# Designing a minibinder for a Flavobacterium Crp/Fnr family transcriptional regulator

Target sequence: MNAPKELNLWANLRNPDEIYSERITIQRDEYLVAEGMVDQYLYMVEEGAFKIFYITEYQEQIIRFGYPDSIMNSPVSFFTGAPSEFYIQALKKSVVLRIHRNDFYEYIKQNSTFLLQYTQALEAIVTQLITRETDLLTVSPTERYQRVFKRSPQLFQHIPAKYIASYLRMTPETFSRIRAQK

Starting binder: SEQEEIERVVREILAELERQFKAKMRGSHSERAERAQAMFEKKLKSAIRALERGNDEIVAAFINFLARMVAQ

The two are predicted to dock like this:
Amino acid sequence: MNAPKELNLWANLRNPDEIYSERITIQRDEYLVAEGMVDQYLYMVEEGAFKIFYITEYQEQIIRFGYPDSIMNSPVSFFTGAPSEFYIQALKKSVVLRIHRNDFYEYIKQNSTFLLQYTQALEAIVTQLITRETDLLTVSPTERYQRVFKRSPQLFQHIPAKYIASYLRMTPETFSRIRAQK
Amino acid sequence: SEQEEIERVVREILAELERQFKAKMRGSHSERAERAQAMFEKKLKSAIRALERGNDEIVAAFINFLARMVAQ
């Protein structure tokens, strides 16, 4: 038995000997989750990239991205069983591990160390949501770019430029100009 | 096969939704109408692709989405 995996919930979730998971290959533009589905799965990205968004006024509003090592879900559907208001769509050919909420909760409740690690992840998510809100309140496009680039350089490695521009609330032309200045 | 029958029925539903949406949008030329048409076409293509992949849950979600667009 490997002692590091007993101490690390997130590594253990990737081990098929610890918990049942399904490996899914998904093609570019295909969906893991669509609005109206009840989807109570945790998705762990192995390869590829995803956008997480909702639709208002017939426009996609990107909330987050997923790329290798990201953990994704549709939170309201995952926590409550209500229909998802979000889409999770592959931006390119991708591979994810899928774990059902029931299996996840049964696993973490067996060990208080895992429960603590889950709680710490939830605290980090809340902090990230607040930080995302301040990104959107930042008026300067150059400052929005710099804030997100410093915080999440891997996003810029995995996500096509047009989606990053949309995420930063700027035109592709403005994004290209700002990136060229760096 | 049962899968082939399901695909046939779904394609008929999608074709009917498309006919109803086009009739509804006839003569509409606003920026909002153009976005609606683009979104409908995008989701219709996604539904057909999901159908070809056998992903019934995604197909059902997009039928509901398209039906709501028609009903609005």

All structures and binding outcomes described here are computed, not measured.

## Design 1

The binder's R68, on helix 3, forms a salt bridge with the target's E35. What does R68→F do?

The design is predicted to bind worse than the parent sequence, here the starting binder. F68 finds no stable contact, and the binder's R49 loses its hydrogen bond to the target's R28 backbone. An uncharged ring is probably a poor substitute for arginine beside a glutamate.

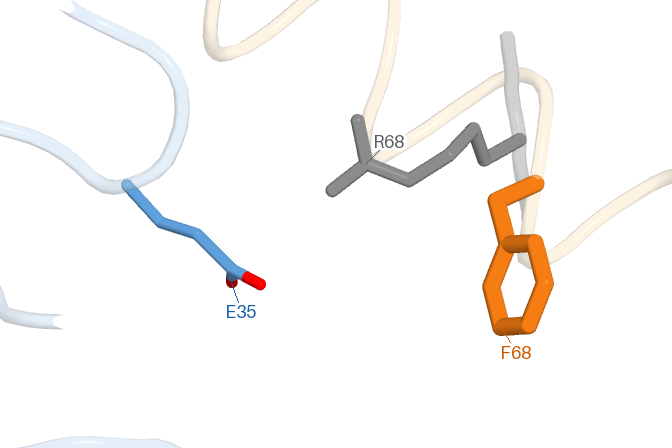
R68→F near the target's E35, with the old side chain in gray, the new one in orange and target residues in blue. Throughout, dashed lines are the polar contacts of just the one model drawn; the text counts only contacts that most of the models share.

## Design 2

On helix 2, R53 forms a salt bridge with the target's E30; on helix 3, the binder's E57 rests against the target's M37. How do R53→Y and E57→W fare together?

The pair makes a far poorer predicted binder. Y53 lies against the target's Q27 and E30, while W57 only grazes M37. Packing may not repay the lost charge pair, though either substitution could be responsible.

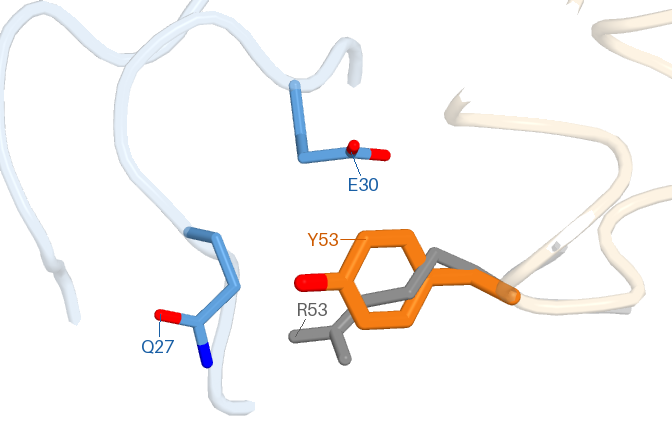
R53→Y beside the target's Q27 and E30.

## Design 3

F62, on helix 3, packs against the target's Y31 and Y87. What follows from F62→R?

Predicted binding is far worse, and the binder cannot be reliably placed on the target. A charged side chain is probably hard to accommodate against these tyrosine rings.

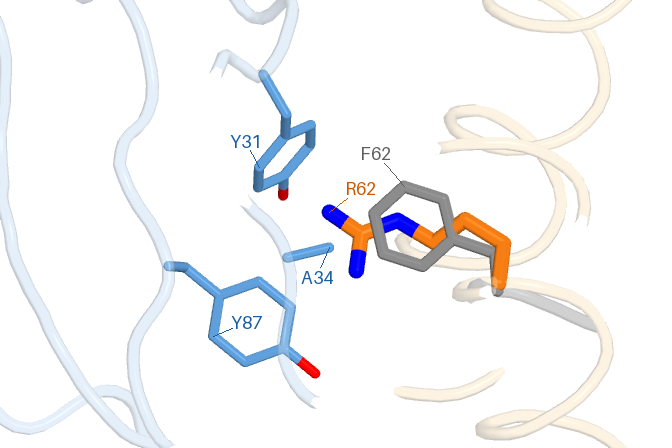
F62→R overlaid on the parent's pose, with the target's Y31, A34 and Y87.

## Design 4

Helix 2's R35 hydrogen-bonds to the target's E57 backbone and touches Q59. R49 bonds to the target's R28 backbone and forms a salt bridge with E30. What if R35→F and R49→M accompany F62→L at the target's tyrosines?

This design is predicted to bind far worse, with no dependable binding position. Neither phenylalanine nor methionine can reproduce arginine's polar bonds, a plausible cause, but the three substitutions cannot be separated here.

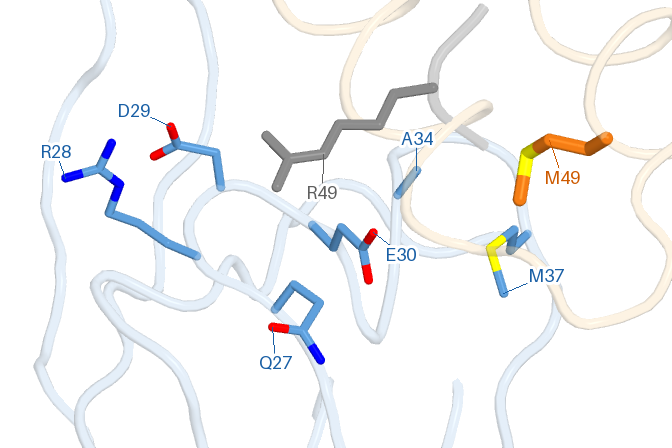
R49→M overlaid on the parent's pose, near the target's R28, D29 and E30.

## Design 5

On helix 2, M39 contacts the target's I55, Y58 and Q59, and K43 hydrogen-bonds to its Y31. The binder's E57 meets the target's M37. What comes of M39→L, K43→L and E57→G?

Predicted binding is about unchanged, so the parent sequence stays. L39 keeps the target's I55 and Y58, L43 and G57 only brush their former partners, and the binder's F65 gains contact with the target's E35. The original side chains may be dispensable, or gains and losses may cancel.

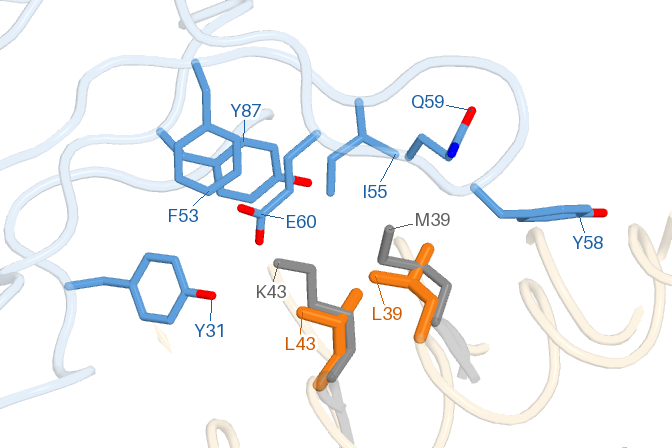
M39→L and K43→L near the target's Y31, I55, Y58 and Q59.

## Design 6

R32, on helix 2, forms a salt bridge with the target's E57 and leans on Y58. The binder's R53 and E57 meet the target's E30 and M37, respectively. What is the effect of R32→Y, R53→M and E57→W?

The result is a much poorer predicted binder. Y32, M53 and W57 still pack against the target's Y58, E30 and M37, but both salt bridges disappear. This suggests that these acidic loops need complementary charge, although tryptophan's bulk could also contribute.

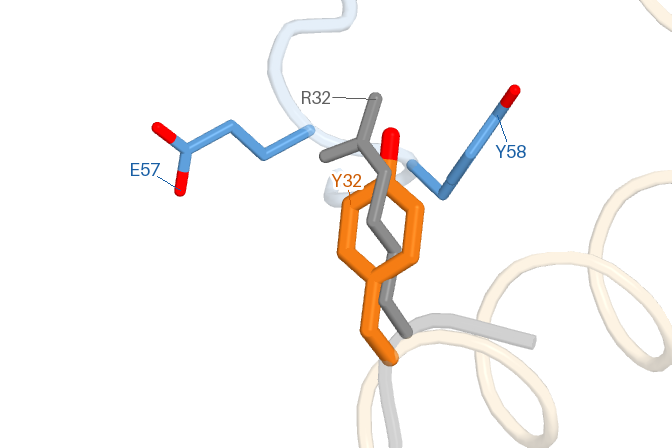
R32→Y beside the target's E57 and Y58.

## Design 7

R49 and R53 both pair with the target's E30, while A61 on helix 3 skims its A34, E35 and M37. How does a design with R49→Y, R53→N and A61→S compare?

It is predicted to bind worse. Y49 hydrogen-bonds to the target's E30 and S61 to its E35 backbone, but N53 has no lasting partner. The binder's R32 and E57 also lose their contacts. The new hydrogen bonds apparently do not offset the missing salt bridges.

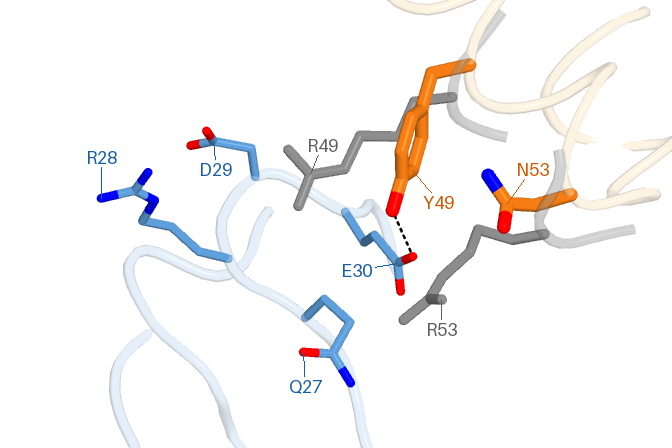
R49→Y and R53→N by the target's Q27, R28, D29 and E30.

## Design 8

N55, in the loop between helices 2 and 3, hardly reaches the target's Y31, which F62 packs against along with Y87. What happens with N55→W and F62→V?

The design is predicted to bind far worse, and its placement is uncertain. Tryptophan might disturb the loop, or valine might be too short to cover the tyrosines; the pair does not distinguish these explanations.

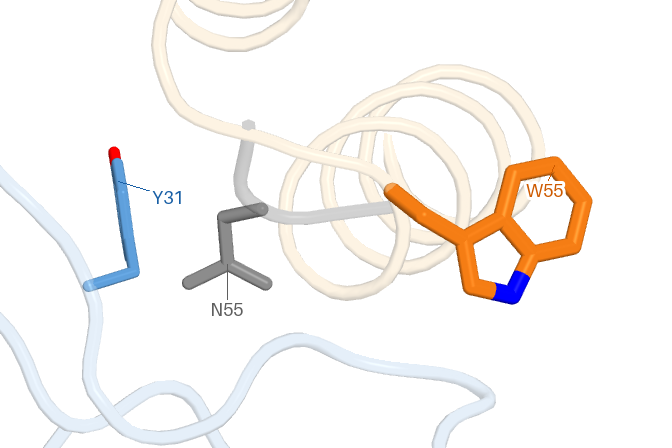
N55→W overlaid on the parent's pose, near the target's Y31.

## Design 9

A36, on helix 2, sits against the target's Y58. What does A36→K change?

This is a better predicted binder, and it becomes the parent sequence. K36 touches the same tyrosine, so the contacts alone do not explain the gain. Lysine's longer chain may cover more of the ring, or its charge may suit the nearby acidic loop.

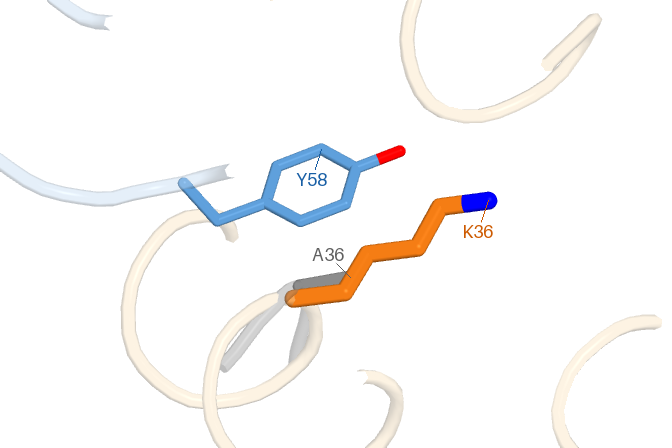
A36→K beside the target's Y58.

## Design 10

In this parent, R32 meets the target's E57 and Y58, and F62 packs against its Y31, A34 and Y87. How do R32→H and F62→H perform?

Together they are predicted to bind worse. H32 keeps only the target's Y58 and H62 only Y31, while the binder's K43 shifts its hydrogen bond from the target's Y31 to Y87. Histidine is mostly uncharged yet polar, so it may replace neither arginine's charge nor phenylalanine's hydrophobic surface well.

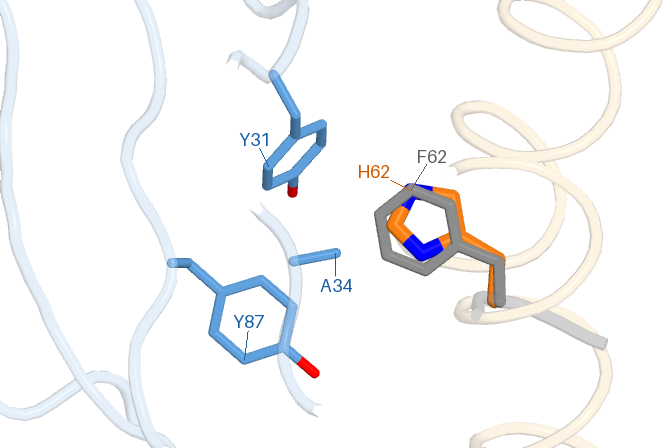
F62→H with the target's Y31, A34 and Y87.

## Design 11

The loop residue N55 makes only glancing contact with the target's Y31. What does N55→F do alone?

It yields a far poorer predicted binder with no reliable placement. So faint a contact does not explain this. Asparagine can adopt turn conformations that bulky aromatics disfavor, so the binder's loop may depend on it, which would also fit design 8.

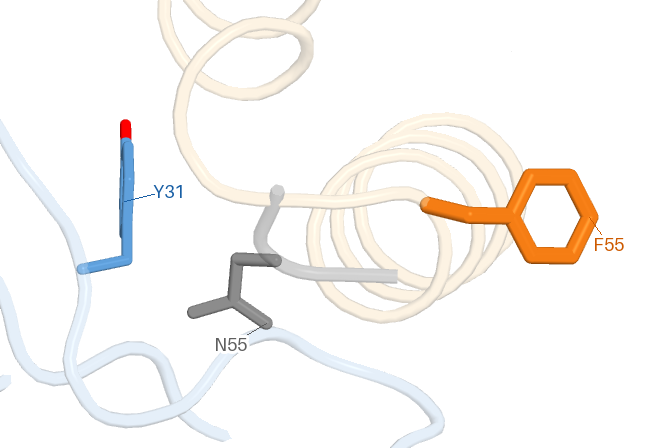
N55→F overlaid on the parent's pose, near the target's Y31.

## Design 12

R32 pairs with the target's E57. On helix 2, K42 pairs with the target's E60 but lies near its positive K51, and K43 hydrogen-bonds to its Y31. What results from R32→D, K42→H and K43→H?

Binding is predicted to be far worse. H42 and H43 hydrogen-bond to the target's Y31 and Y87, respectively, but D32 holds no contact, and the binder's R35 loses its bond to the target's backbone. Lost salt bridges and repulsion between D32 and the target's E57 are likely contributors.

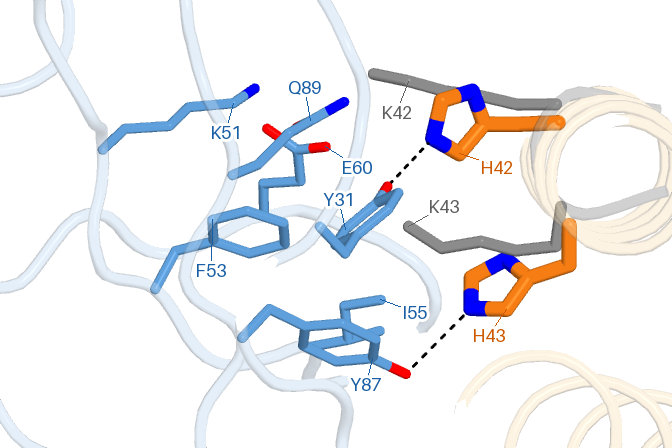
K42→H and K43→H near the target's Y31, K51, E60 and Y87.

## Design 13

K36 lies against the target's Y58, and K43 bonds to its Y31. Where do K36→A and K43→L leave the binder?

It is predicted to bind worse. A36 still touches the target's Y58, while L43 gives up the hydrogen bond and just brushes the target's I55. Undoing the gain of design 9 could account for the decline, so leucine need not be the cause.

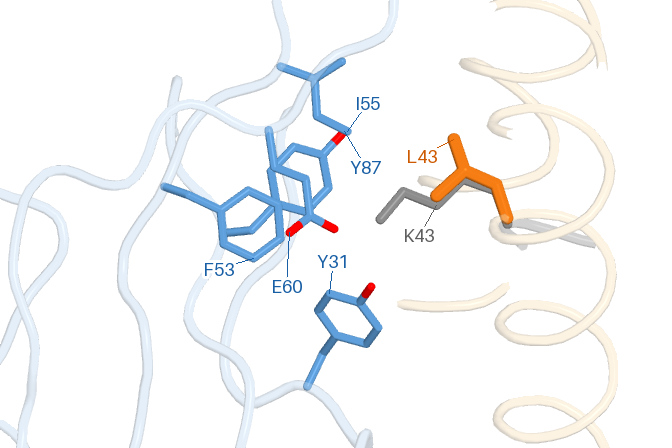
K43→L near the target's Y31, I55 and Y87.

## Design 14

R49 now pairs with the target's D29 and E30 and bonds to its R28 backbone. On helix 3, I58 packs against the target's Y31 and M37, and M69 against its Y58. What about R49→M, I58→T and M69→E?

The combination is a far poorer predicted binder. M49 merely rests on the target's two acids, T58 scarcely reaches its partners, and E69 adds a hydrogen bond to the target's Y58. The binder's F62 and F65 lose the target's Y87 and I55, respectively. Lost charge pairing and looser hydrophobic packing probably both matter.

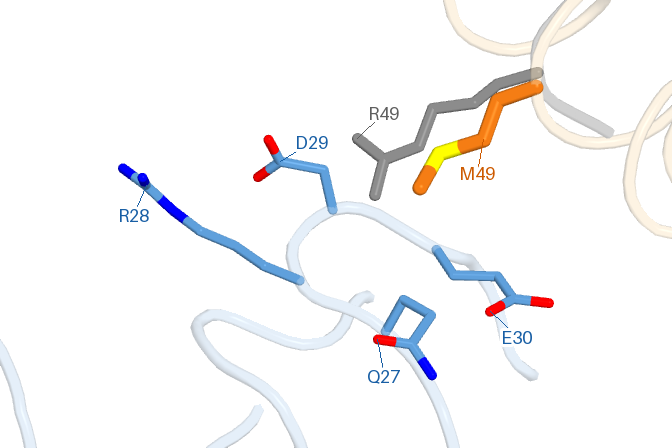
R49→M beside the target's R28, D29 and E30.

## Design 15

F62 contacts the target's Y31, A34 and Y87. What is the effect of F62→L by itself?

The design is predicted to bind about as well as the parent sequence, which is retained. L62 only lightly touches the target's tyrosines, so a sizable hydrophobic side chain seems sufficient without a ring. This points to the arginine substitutions as the likelier problem in design 4.

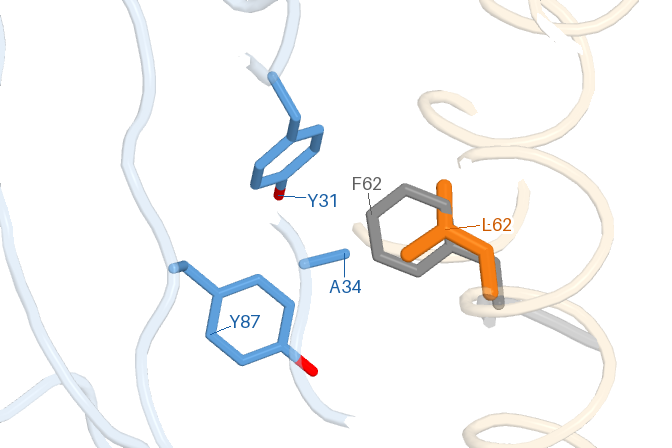
F62→L with the target's Y31, A34 and Y87.

## Design 16

S46, on helix 2, grazes the target's Y31. On helix 3, F62 meets the target's Y31, A34 and Y87, and F65 its I55. How do S46→D, F62→L and F65→K fare?

This design is predicted to bind better and becomes the parent sequence. D46 hydrogen-bonds to the target's Y31, L62 packs against that ring, and K65 forms a salt bridge with the target's E35. The binder's K43 and A61 also gain the target's E60 and M37, respectively. Since F62→L alone changes little, the new polar bonds are plausible causes, though neither is isolated.

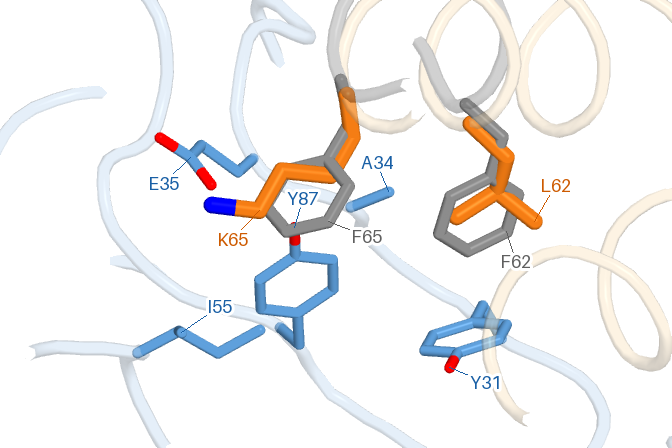
F62→L and F65→K near the target's Y31, E35, I55 and Y87.

## Design 17

M39 lies across the target's I55, Y58 and Q59. What does M39→L do in this parent?

It is neither a better nor a poorer predicted binder, and M39 stays. L39 keeps the target's I55 and Y58 but not Q59. The binder's D46 and R49 gain bonds to the target's Q89 and D29, while K43 slips off its Y87. As in design 5, leucine seems to supply the packing that matters.

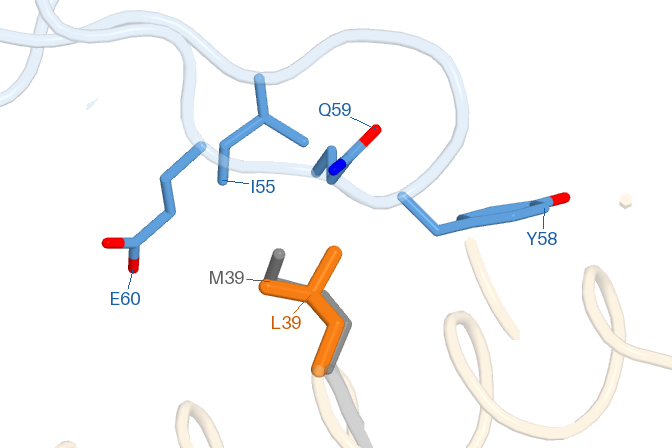
M39→L with the target's I55, Y58, Q59 and E60.

## Design 18

E2, on helix 1, has no persistent target contact. K43 now hydrogen-bonds to the target's Y31, pairs with E60 and touches Y87. What follows from E2→R and K43→L?

The design is a better predicted binder, and both substitutions are kept. R2 remains out of contact, L43 packs against the target's I55, and the binder's K42 gains hydrogen bonds to the target's Y31 and Q89. Leucine may let K42 take over the polar role in this parent. However, K43→L accompanies no gain in designs 5 and 13, and R2 could act through overall charge, so the credit is uncertain.

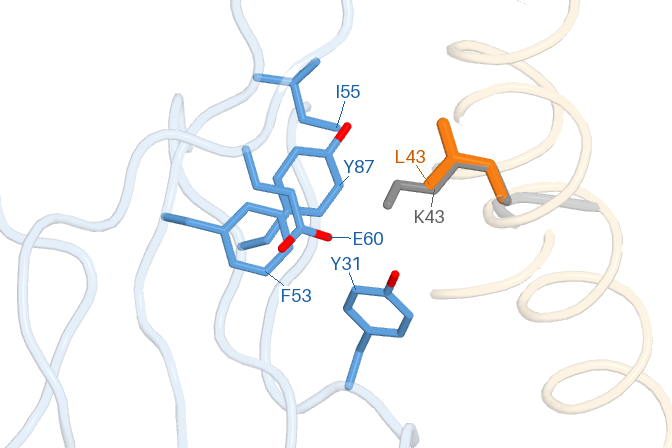
K43→L near the target's Y31, I55, E60 and Y87.

## The resulting binder

Design 18 is the best overall. Carrying E2→R, A36→K, K43→L, S46→D, F62→L and F65→K, it is predicted to bind far better than the starting binder, with a confidently modelled interface.

Final sequence: SRQEEIERVVREILAELERQFKAKMRGSHSERAERKQAMFEKLLKDAIRALERGNDEIVAALINKLARMVAQ

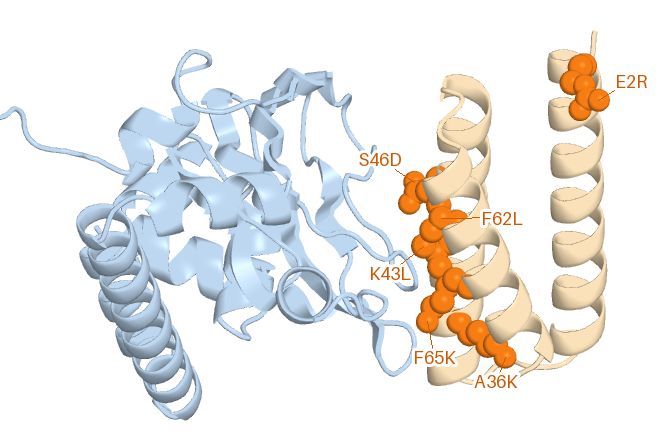
The final complex, with the target in pale blue, the binder in pale orange and side chains that differ from the start as orange spheres.

## What this target wants

The predictions favor positive side chains on helices 2 and 3 facing the target's acids: R32 to E57, K42 to E60, R49 to D29, R53 to E30, and K65 and R68 to E35. Every design that replaces one of these arginines is predicted to bind worse, although only position 68 is tested alone.

Between the charge pairs, they favor hydrophobic packing: methionine or leucine at 39 against the target's I55 and Y58, I58 against its Y31, V33 and M37, and phenylalanine or leucine at 62. Lysine is preferred to alanine at 36, beside the target's Y58. The best design also has L43 against the target's I55, D46 and K42 hydrogen-bonding to its Y31, and R35 bonding to its E57 backbone, though their individual contributions are unresolved.

The predictions argue against arginine at 62, bulky aromatics at loop position 55, and trading the arginines' salt bridges for neutral packing.